Mutations in a minibinder designed against Pseudoalteromonas adenosylmethionine decarboxylase

Target, adenosylmethionine decarboxylase: MNITSSEQQLINPLGQHIIVDIFDASNLTGEQHIEDMMVECANAANATILKTHIHPFETNGGVSGMIILAESHISIHTWPEFNFAAMDIFMCGNAQPQLCLPVIEKHFQPGKMLVNTLTRGGSVNEFGEFHPLLHNQLQATLKTA

Starting binder, 73 residues: SKAEVKQAFGQFLNKNVQYLQEGHQPENISLLREFLEDLDDAKSEDEEAAVYAKYRAKMAPLFARAKEELARQ

This is the structural model for those sequences.
Amino acid sequence: MNITSSEQQLINPLGQHIIVDIFDASNLTGEQHIEDMMVECANAANATILKTHIHPFETNGGVSGMIILAESHISIHTWPEFNFAAMDIFMCGNAQPQLCLPVIEKHFQPGKMLVNTLTRGGSVNEFGEFHPLLHNQLQATLKTA
Amino acid sequence: SKAEVKQAFGQFLNKNVQYLQEGHQPENISLLREFLEDLDDAKSEDEEAAVYAKYRAKMAPLFARAKEELARQ
């Protein structure tokens, strides 16, 4: 129940999912380097790391990896042969997933990043009441209802 | 307190994450980068609190414009 604009500003999303496509990037190989970057992302976002796993691929030197967080996860897959990486940054609670973006920029020096955001589940107001989001979100130009 | 200021800034960012989409992204990412750099350079709790206030003031107008633009669609 949000009856004023100030109360609307207090509505917090249950979870935030930032989906990042990273183009014209460098430094996309090496499992230790990628793990270090992902750890820096988690720390910048104020998230609590529970487990990391980075899998290297012999064919292209790329990686697929995941950090399990108390606040959900960060994942990555790199294609060094295309100078491209894709990342998922999913966080709830008191973490700030958008603070991963400048860390990614610093480490991969991309020519372009495309960022899409999703609210997961809905929002929770200051009284702890869950307000589900019951419509699709992934169109760049949403069709108006 | 300093912990409350940090928490309030995090909540401010989280309530506005949707405004990171392509039309507003480059300016927001640049400000987030500057924020992390200034935060890393802060040498005291007072300097840290000033960084939070500075970046809330810089980012709030950008989020407000993005919110108004979306409301017109």

The site spanned helices and neighbouring strands of the target. Binder Leu13, Leu32, Phe35 and Leu36 gathered around target Leu99, while binder Ile29 lay against target Leu101 and Met113. Binder Asn14, Val17, Gln21 and Gln25 reached the strands, which included target Gln16, Val115 and Thr117. All structures and binding effects were computed, and experiments would be needed to confirm them. Each round mutated the current lead, the best binder up to that point.

1. Following Gln18Tyr + Leu36Ala, predicted binding was sharply reduced, and the variant could not be placed reliably. Binder Gln18 had only grazed target Thr117, whereas Leu36 had rested against target Ala44, Leu99 and Pro102. Alanine probably left this hydrophobic patch poorly covered, although the tyrosine may also have contributed. The starting design was kept.

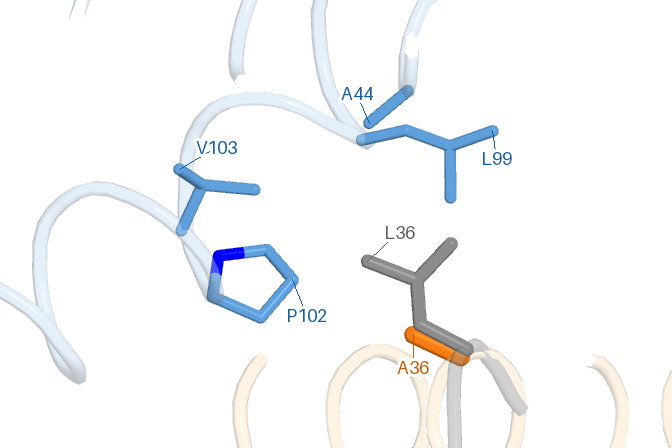
Leu36Ala overlaid on the earlier pose beside target Ala44, Leu99 and Pro102, with the old side chain gray, the new one orange and target residues blue. Throughout, dashed lines are the polar contacts of just the one model drawn; the text goes by what most predictions agree on, which may be fewer bonds.

2. The modelled grip of the Leu13Lys + Glu22Gln + Gln25Glu variant loosened greatly, and it was discarded with no dependable binding mode. Binder Leu13 had contacted target Gln96 and Leu99, Glu22 had brushed target Leu114, and Gln25 had hydrogen-bonded to the backbone of target Met113 and Val115. Burying a charge at position 13 and removing the amide donor at 25 were both plausible causes.

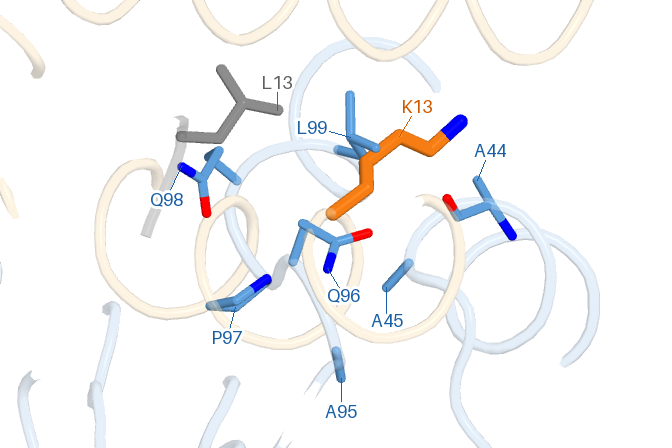
Leu13Lys overlaid on the earlier pose near target Gln96, Gln98 and Leu99.

3. Gln7Glu + Lys15Gln + Gly23Glu was predicted to stabilize binding and became the current lead. Binder Glu7 gained contact with target Asn94, residue 15 left target Leu10 and just reached Ile11, and residue 23 still had no lasting contact. The pose shifted, letting binder Lys6 meet target Leu99 and hydrogen-bond to the backbone of Asn43 and Ala44, while binder Leu13 and Asn14 lost backbone hydrogen bonds. This repositioning may have supplied the gain, which could not be assigned to one mutation.

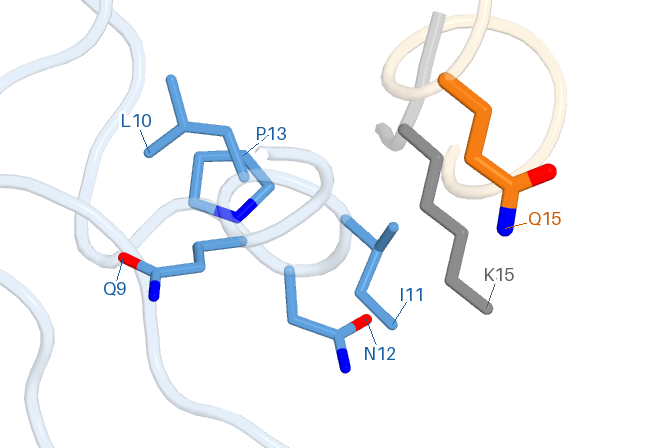
Lys15Gln beside target Leu10, Ile11 and Asn12.

4. When Ala3Arg was introduced into the current lead, computed binding was essentially unchanged. Alanine had scarcely reached target Asn46, whereas arginine lay against it and formed a backbone hydrogen bond. Contacts with this polar loop perhaps only offset the cost of ordering a long side chain. Ala3 was retained.

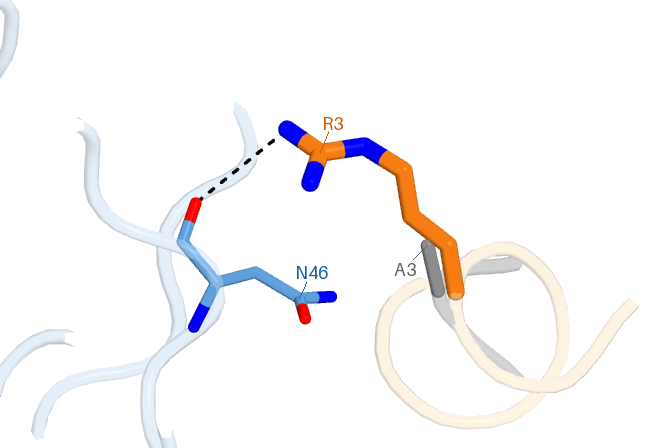
Ala3Arg beside target Asn46.

5. Lys6Arg + Gly10Ala + Leu36Ile yielded a much looser predicted binder, which lacked a reliable pose and was dropped. Binder Lys6 had bonded to the backbone of target Asn43 and Ala44, Gly10 had skimmed target Gln96, and Leu36 had contacted target Leu99. Though chemically conservative, each mutation altered shape, through a broader cation, an added methyl or branching nearer the backbone, and any might have spoiled the fit.

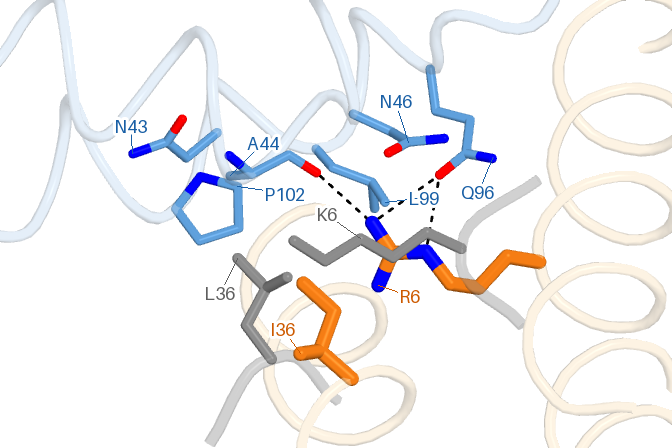
Lys6Arg and Leu36Ile near target Asn43, Ala44 and Leu99.

6. In this binder, Gly10Leu + Glu22Ile severely reduced expected binding and was not kept. No trustworthy complex emerged. Binder Gly10 had sat close to target Gln96, where leucine may have found no room. Binder Glu22 had leaned on target Leu114, and replacing it with a β-branched residue less suited to a helix could also have been costly.

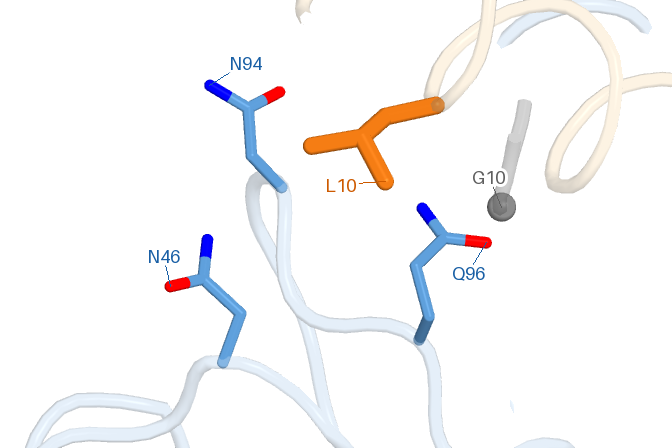
Gly10Leu near target Asn46, Asn94 and Gln96.

7. Following Ala3Gly + Glu7Asp, predicted binding was reduced, and the current lead stood. Binder residue 3 lost its faint contact with target Asn46, residue 7 left target Asn94, and binder Leu13 lost packing against target Gln98. Aspartate, one methylene shorter than glutamate, probably lacked the reach, and both new residues tend to weaken helices.

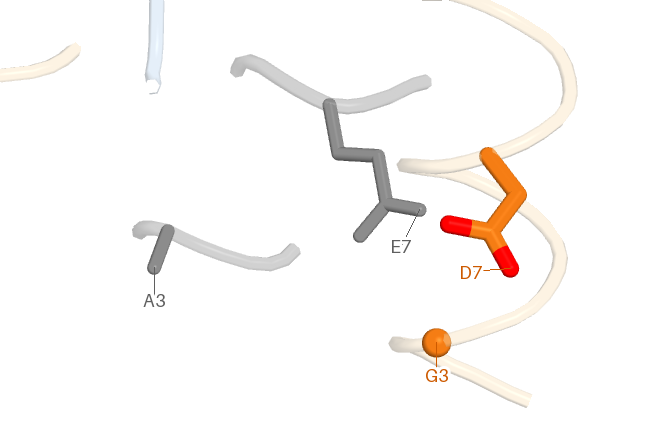
Glu7Asp and Ala3Gly, with the earlier binder overlaid on the new pose and no target residue near enough to draw.

8. The computed grip of the Glu7Gln + Gln25Tyr + Leu36Met variant loosened, and it was set aside. Each position kept its partner: binder Gln7 added a hydrogen bond to target Asn94, Tyr25 reached target Leu101 as well as Val115, and Met36 reached target Ala44 as well as Leu99. These richer contacts did not explain the decline.

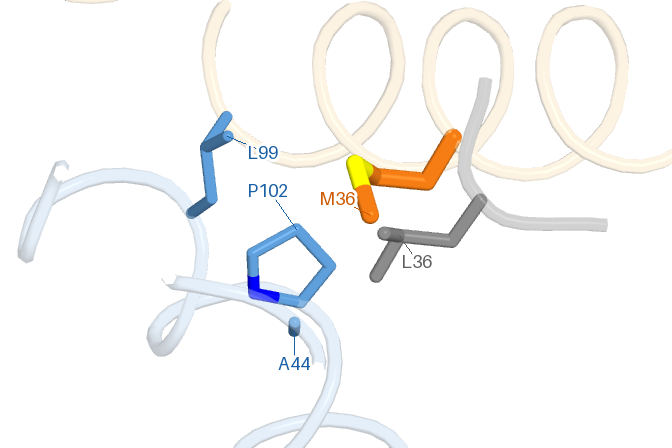
Leu36Met beside target Ala44, Leu99 and Pro102.

9. Leu32Met was predicted to stabilize binding and was carried forward. Leucine had touched target Gln98 and Pro102, and methionine kept only Pro102. Meanwhile, binder Gln25 moved from target Val115 to Met113, bonding to its backbone. The flexible, unbranched methionine may have let the second helix settle differently in this background.

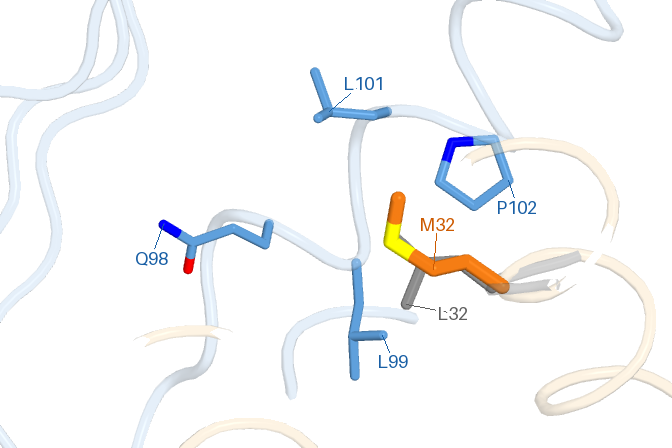
Leu32Met beside target Gln98, Leu99, Leu101 and Pro102.

10. When Gln11Glu + Gln21Ile was introduced, modelled binding was greatly weakened, the pose became uncertain, and the pair was rejected. Binder Gln11 had lightly touched target Ile11, Asn12 and Gln96, as Gln21 had target Val115. Such marginal contacts offered little explanation for so large a loss.

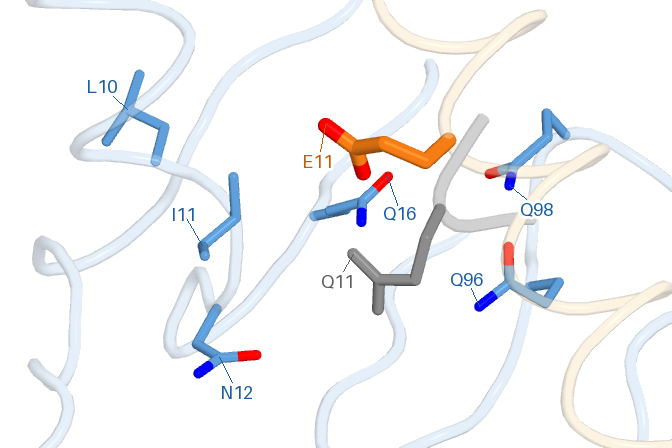
Gln11Glu near target Ile11, Asn12 and Gln96.

11. Leu20Ser yielded a far looser predicted binder with no well-defined pose, leaving the current lead in place. Binder Leu20, in the loop between the first two helices, had only grazed target Gln98. Its nonpolar bulk may instead have helped hold those helices in their binding arrangement, a role poorly suited to a small polar serine.

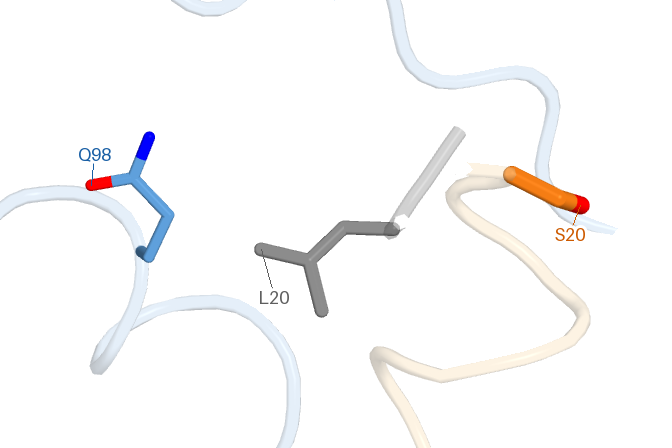
Leu20Ser overlaid on the earlier pose near target Gln98.

12. Leu13Val + Glu48Ala boosted computed binding and gave the new current lead. Binder Leu13 had by then scarcely met target Gln98 and Leu99, but valine nestled against Gln98, as did binder Val17. Binder Gln11 gained a backbone hydrogen bond to target Gln96 and Asn14 met target Gln16, although Gln25 released target Met113. The smaller valine plausibly seated the first helix more closely. Residue 48, in the third helix, had no persistent target contact in either form, but an indirect contribution was not excluded.

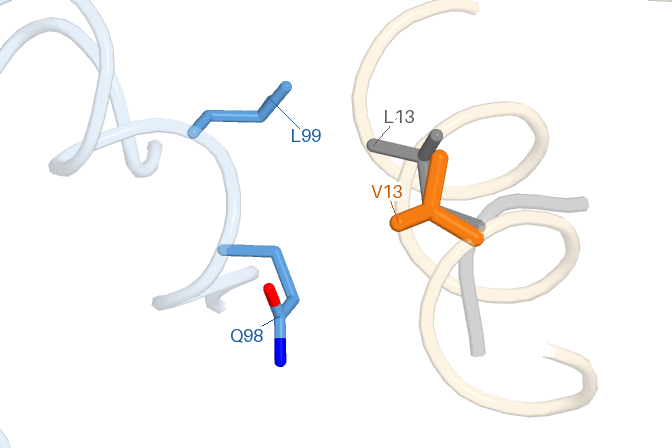
Leu13Val beside target Gln98 and Leu99.

13. Following Lys6Tyr + Arg33Trp + Leu70Phe, predicted binding fell steeply, no credible pose remained, and the variant was dropped. Binder Lys6 had bonded to the backbone of target Asn43 and Ala44, Arg33 had rested on target Pro102, and Leu70 had made no stable contact. Losing the lysine's ammonium group, a good partner for backbone carbonyls, was one possible cause, and crowding by aromatic rings was another.

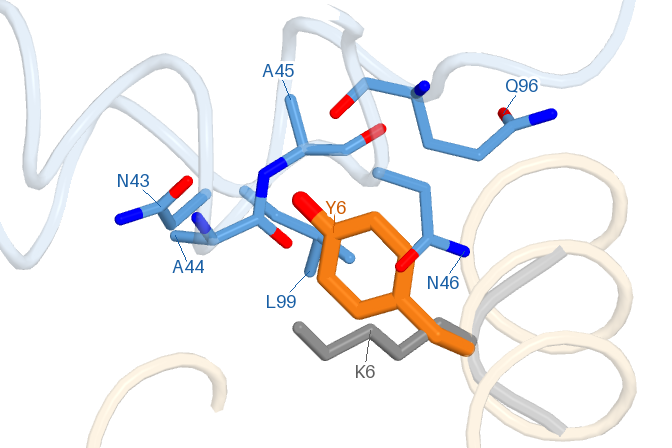
Lys6Tyr overlaid on the earlier pose near target Asn43, Ala44, Asn46 and Leu99.

14. The modelled grip of the Ala3Asp + Gln11Ala + Asn14Ser variant neither tightened nor loosened appreciably, so it was not adopted. Binder residues 3 and 11 kept their backbone hydrogen bonds to target Asn46 and Gln96, respectively, suggesting that these bonds did not require the original side chains. Asp3 added packing against target Asn46, and Ser14 exchanged packing for a hydrogen bond with target Gln16.

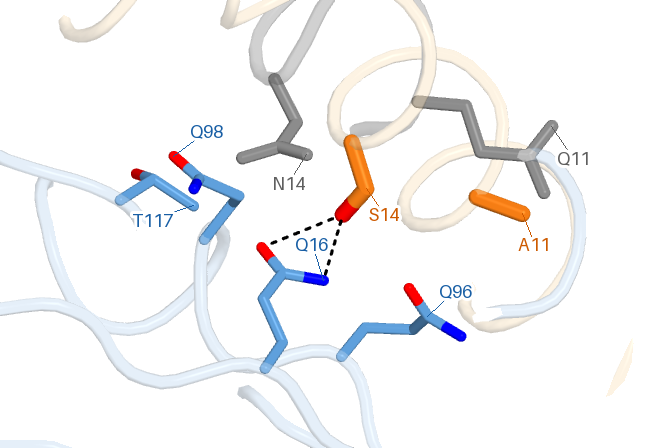
Asn14Ser and Gln11Ala near target Gln16, Gln96 and Gln98.

15. Glu7Thr + Gly10Glu + Ala71Asn was predicted to destabilize binding strongly and was rejected. Binder residue 7 left target Asn94 to hydrogen-bond with Gln96. Glu10, replacing a glycine with minimal contact, pressed against target Gln96 and Gln98 and bonded to the latter's backbone, while residue 71 stayed outside the interface. Binder Ala3 and Gln11 lost their backbone hydrogen bonds, suggesting that bulk at position 10 had displaced the first helix.

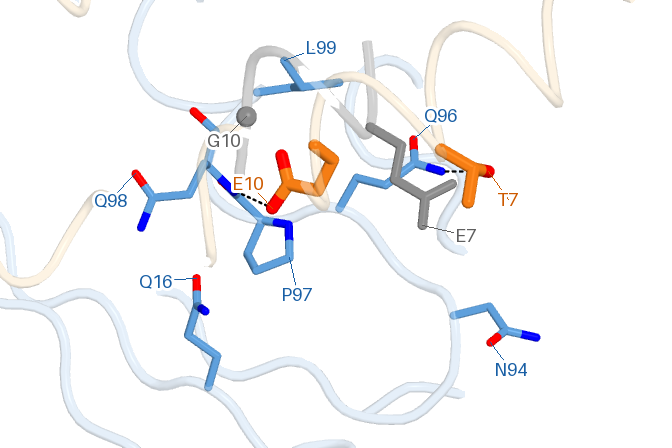
Gly10Glu and Glu7Thr near target Asn94, Gln96 and Gln98.

16. When Met32Leu was introduced into the current lead, expected binding remained about the same. Methionine had spanned target Gln98, Leu99, Leu101 and Pro102, whereas leucine touched only Pro102, and binder Phe9 lost target Leu99. The advantage seen in round 9 thus appeared to depend on the surrounding sequence and did not track the breadth of contact. Met32 was retained.

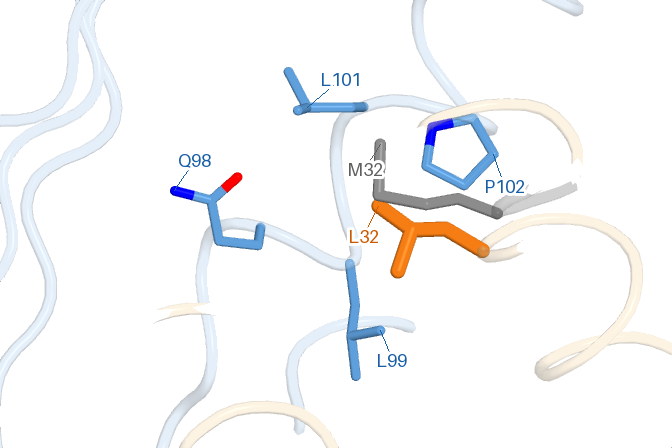
Met32Leu beside target Gln98, Leu99, Leu101 and Pro102.

17. Ala3Leu + Gln11Met + Asn14Val yielded a looser predicted binder and was not kept. Binder Leu3 touched target Asn46 but lost the backbone hydrogen bond, while Met11 and Val14 preserved the contacts with target Gln96 and Gln16. Nonpolar side chains may have been a poor match for this amide-rich surface, shielding polar groups from water without bonding to them.

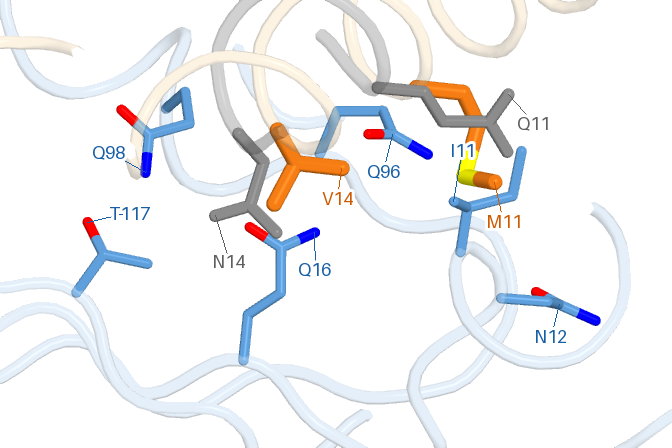
Asn14Val and Gln11Met near target Gln16, Gln96 and Gln98.

18. Ala3Asp + Asn14Ser + Leu70Ala did not noticeably alter computed binding, and the current lead was retained. As in round 14, binder Asp3 added packing against target Asn46, and Ser14 traded packing for a hydrogen bond with target Gln16. Residue 70 engaged the target neither before nor after, consistent with its tolerance of alanine.

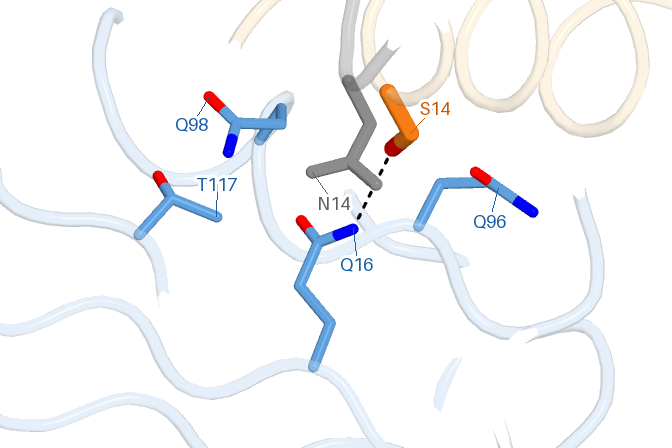
Asn14Ser near target Gln16, Gln96, Gln98 and Thr117.

The best design arose in round 12, carried Gln7Glu + Leu13Val + Lys15Gln + Gly23Glu + Leu32Met + Glu48Ala, and was predicted to bind far better than the start, with a confidently modelled interface.

Final binder: SKAEVKEAFGQFVNQNVQYLQEEHQPENISLMREFLEDLDDAKSEDEAAAVYAKYRAKMAPLFARAKEELARQ

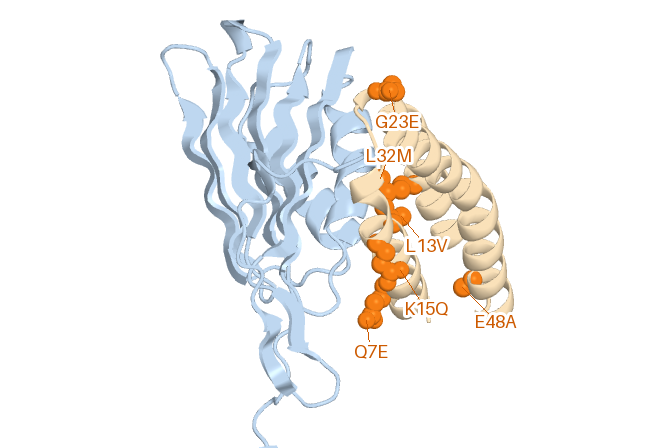
The final complex, with the target pale blue, the binder pale orange and side chains differing from the start as orange spheres.

The predictions favored a hydrophobic face over target Leu99, Leu101 and Pro102, supplied by binder Phe9, Ile29, Met32, Phe35 and Leu36, with leucine equally acceptable at 32 in the final background. Beside it, compact binder Val13 and Val17 covered target Gln98. Long polar side chains held the margins: binder Lys6 bonded to the backbone of target Asn43 and Ala44, Glu7 reached target Asn94, Glu22 formed a salt bridge with target Lys112, and Gln25 lay on target Val115. Small or polar residues were tolerated at binder positions 3, 11 and 14, as Asp, Ala and Ser, whereas making all three larger or more hydrophobic was disfavored.

The clearest mutation to avoid was Leu20Ser, which alone caused a large predicted loss. The models also argued against adding a side chain at binder Gly10, placing a charge at 13, shortening Glu7, or replacing Lys6 or Leu36, although each of these cautions rested on variants that carried several mutations at once.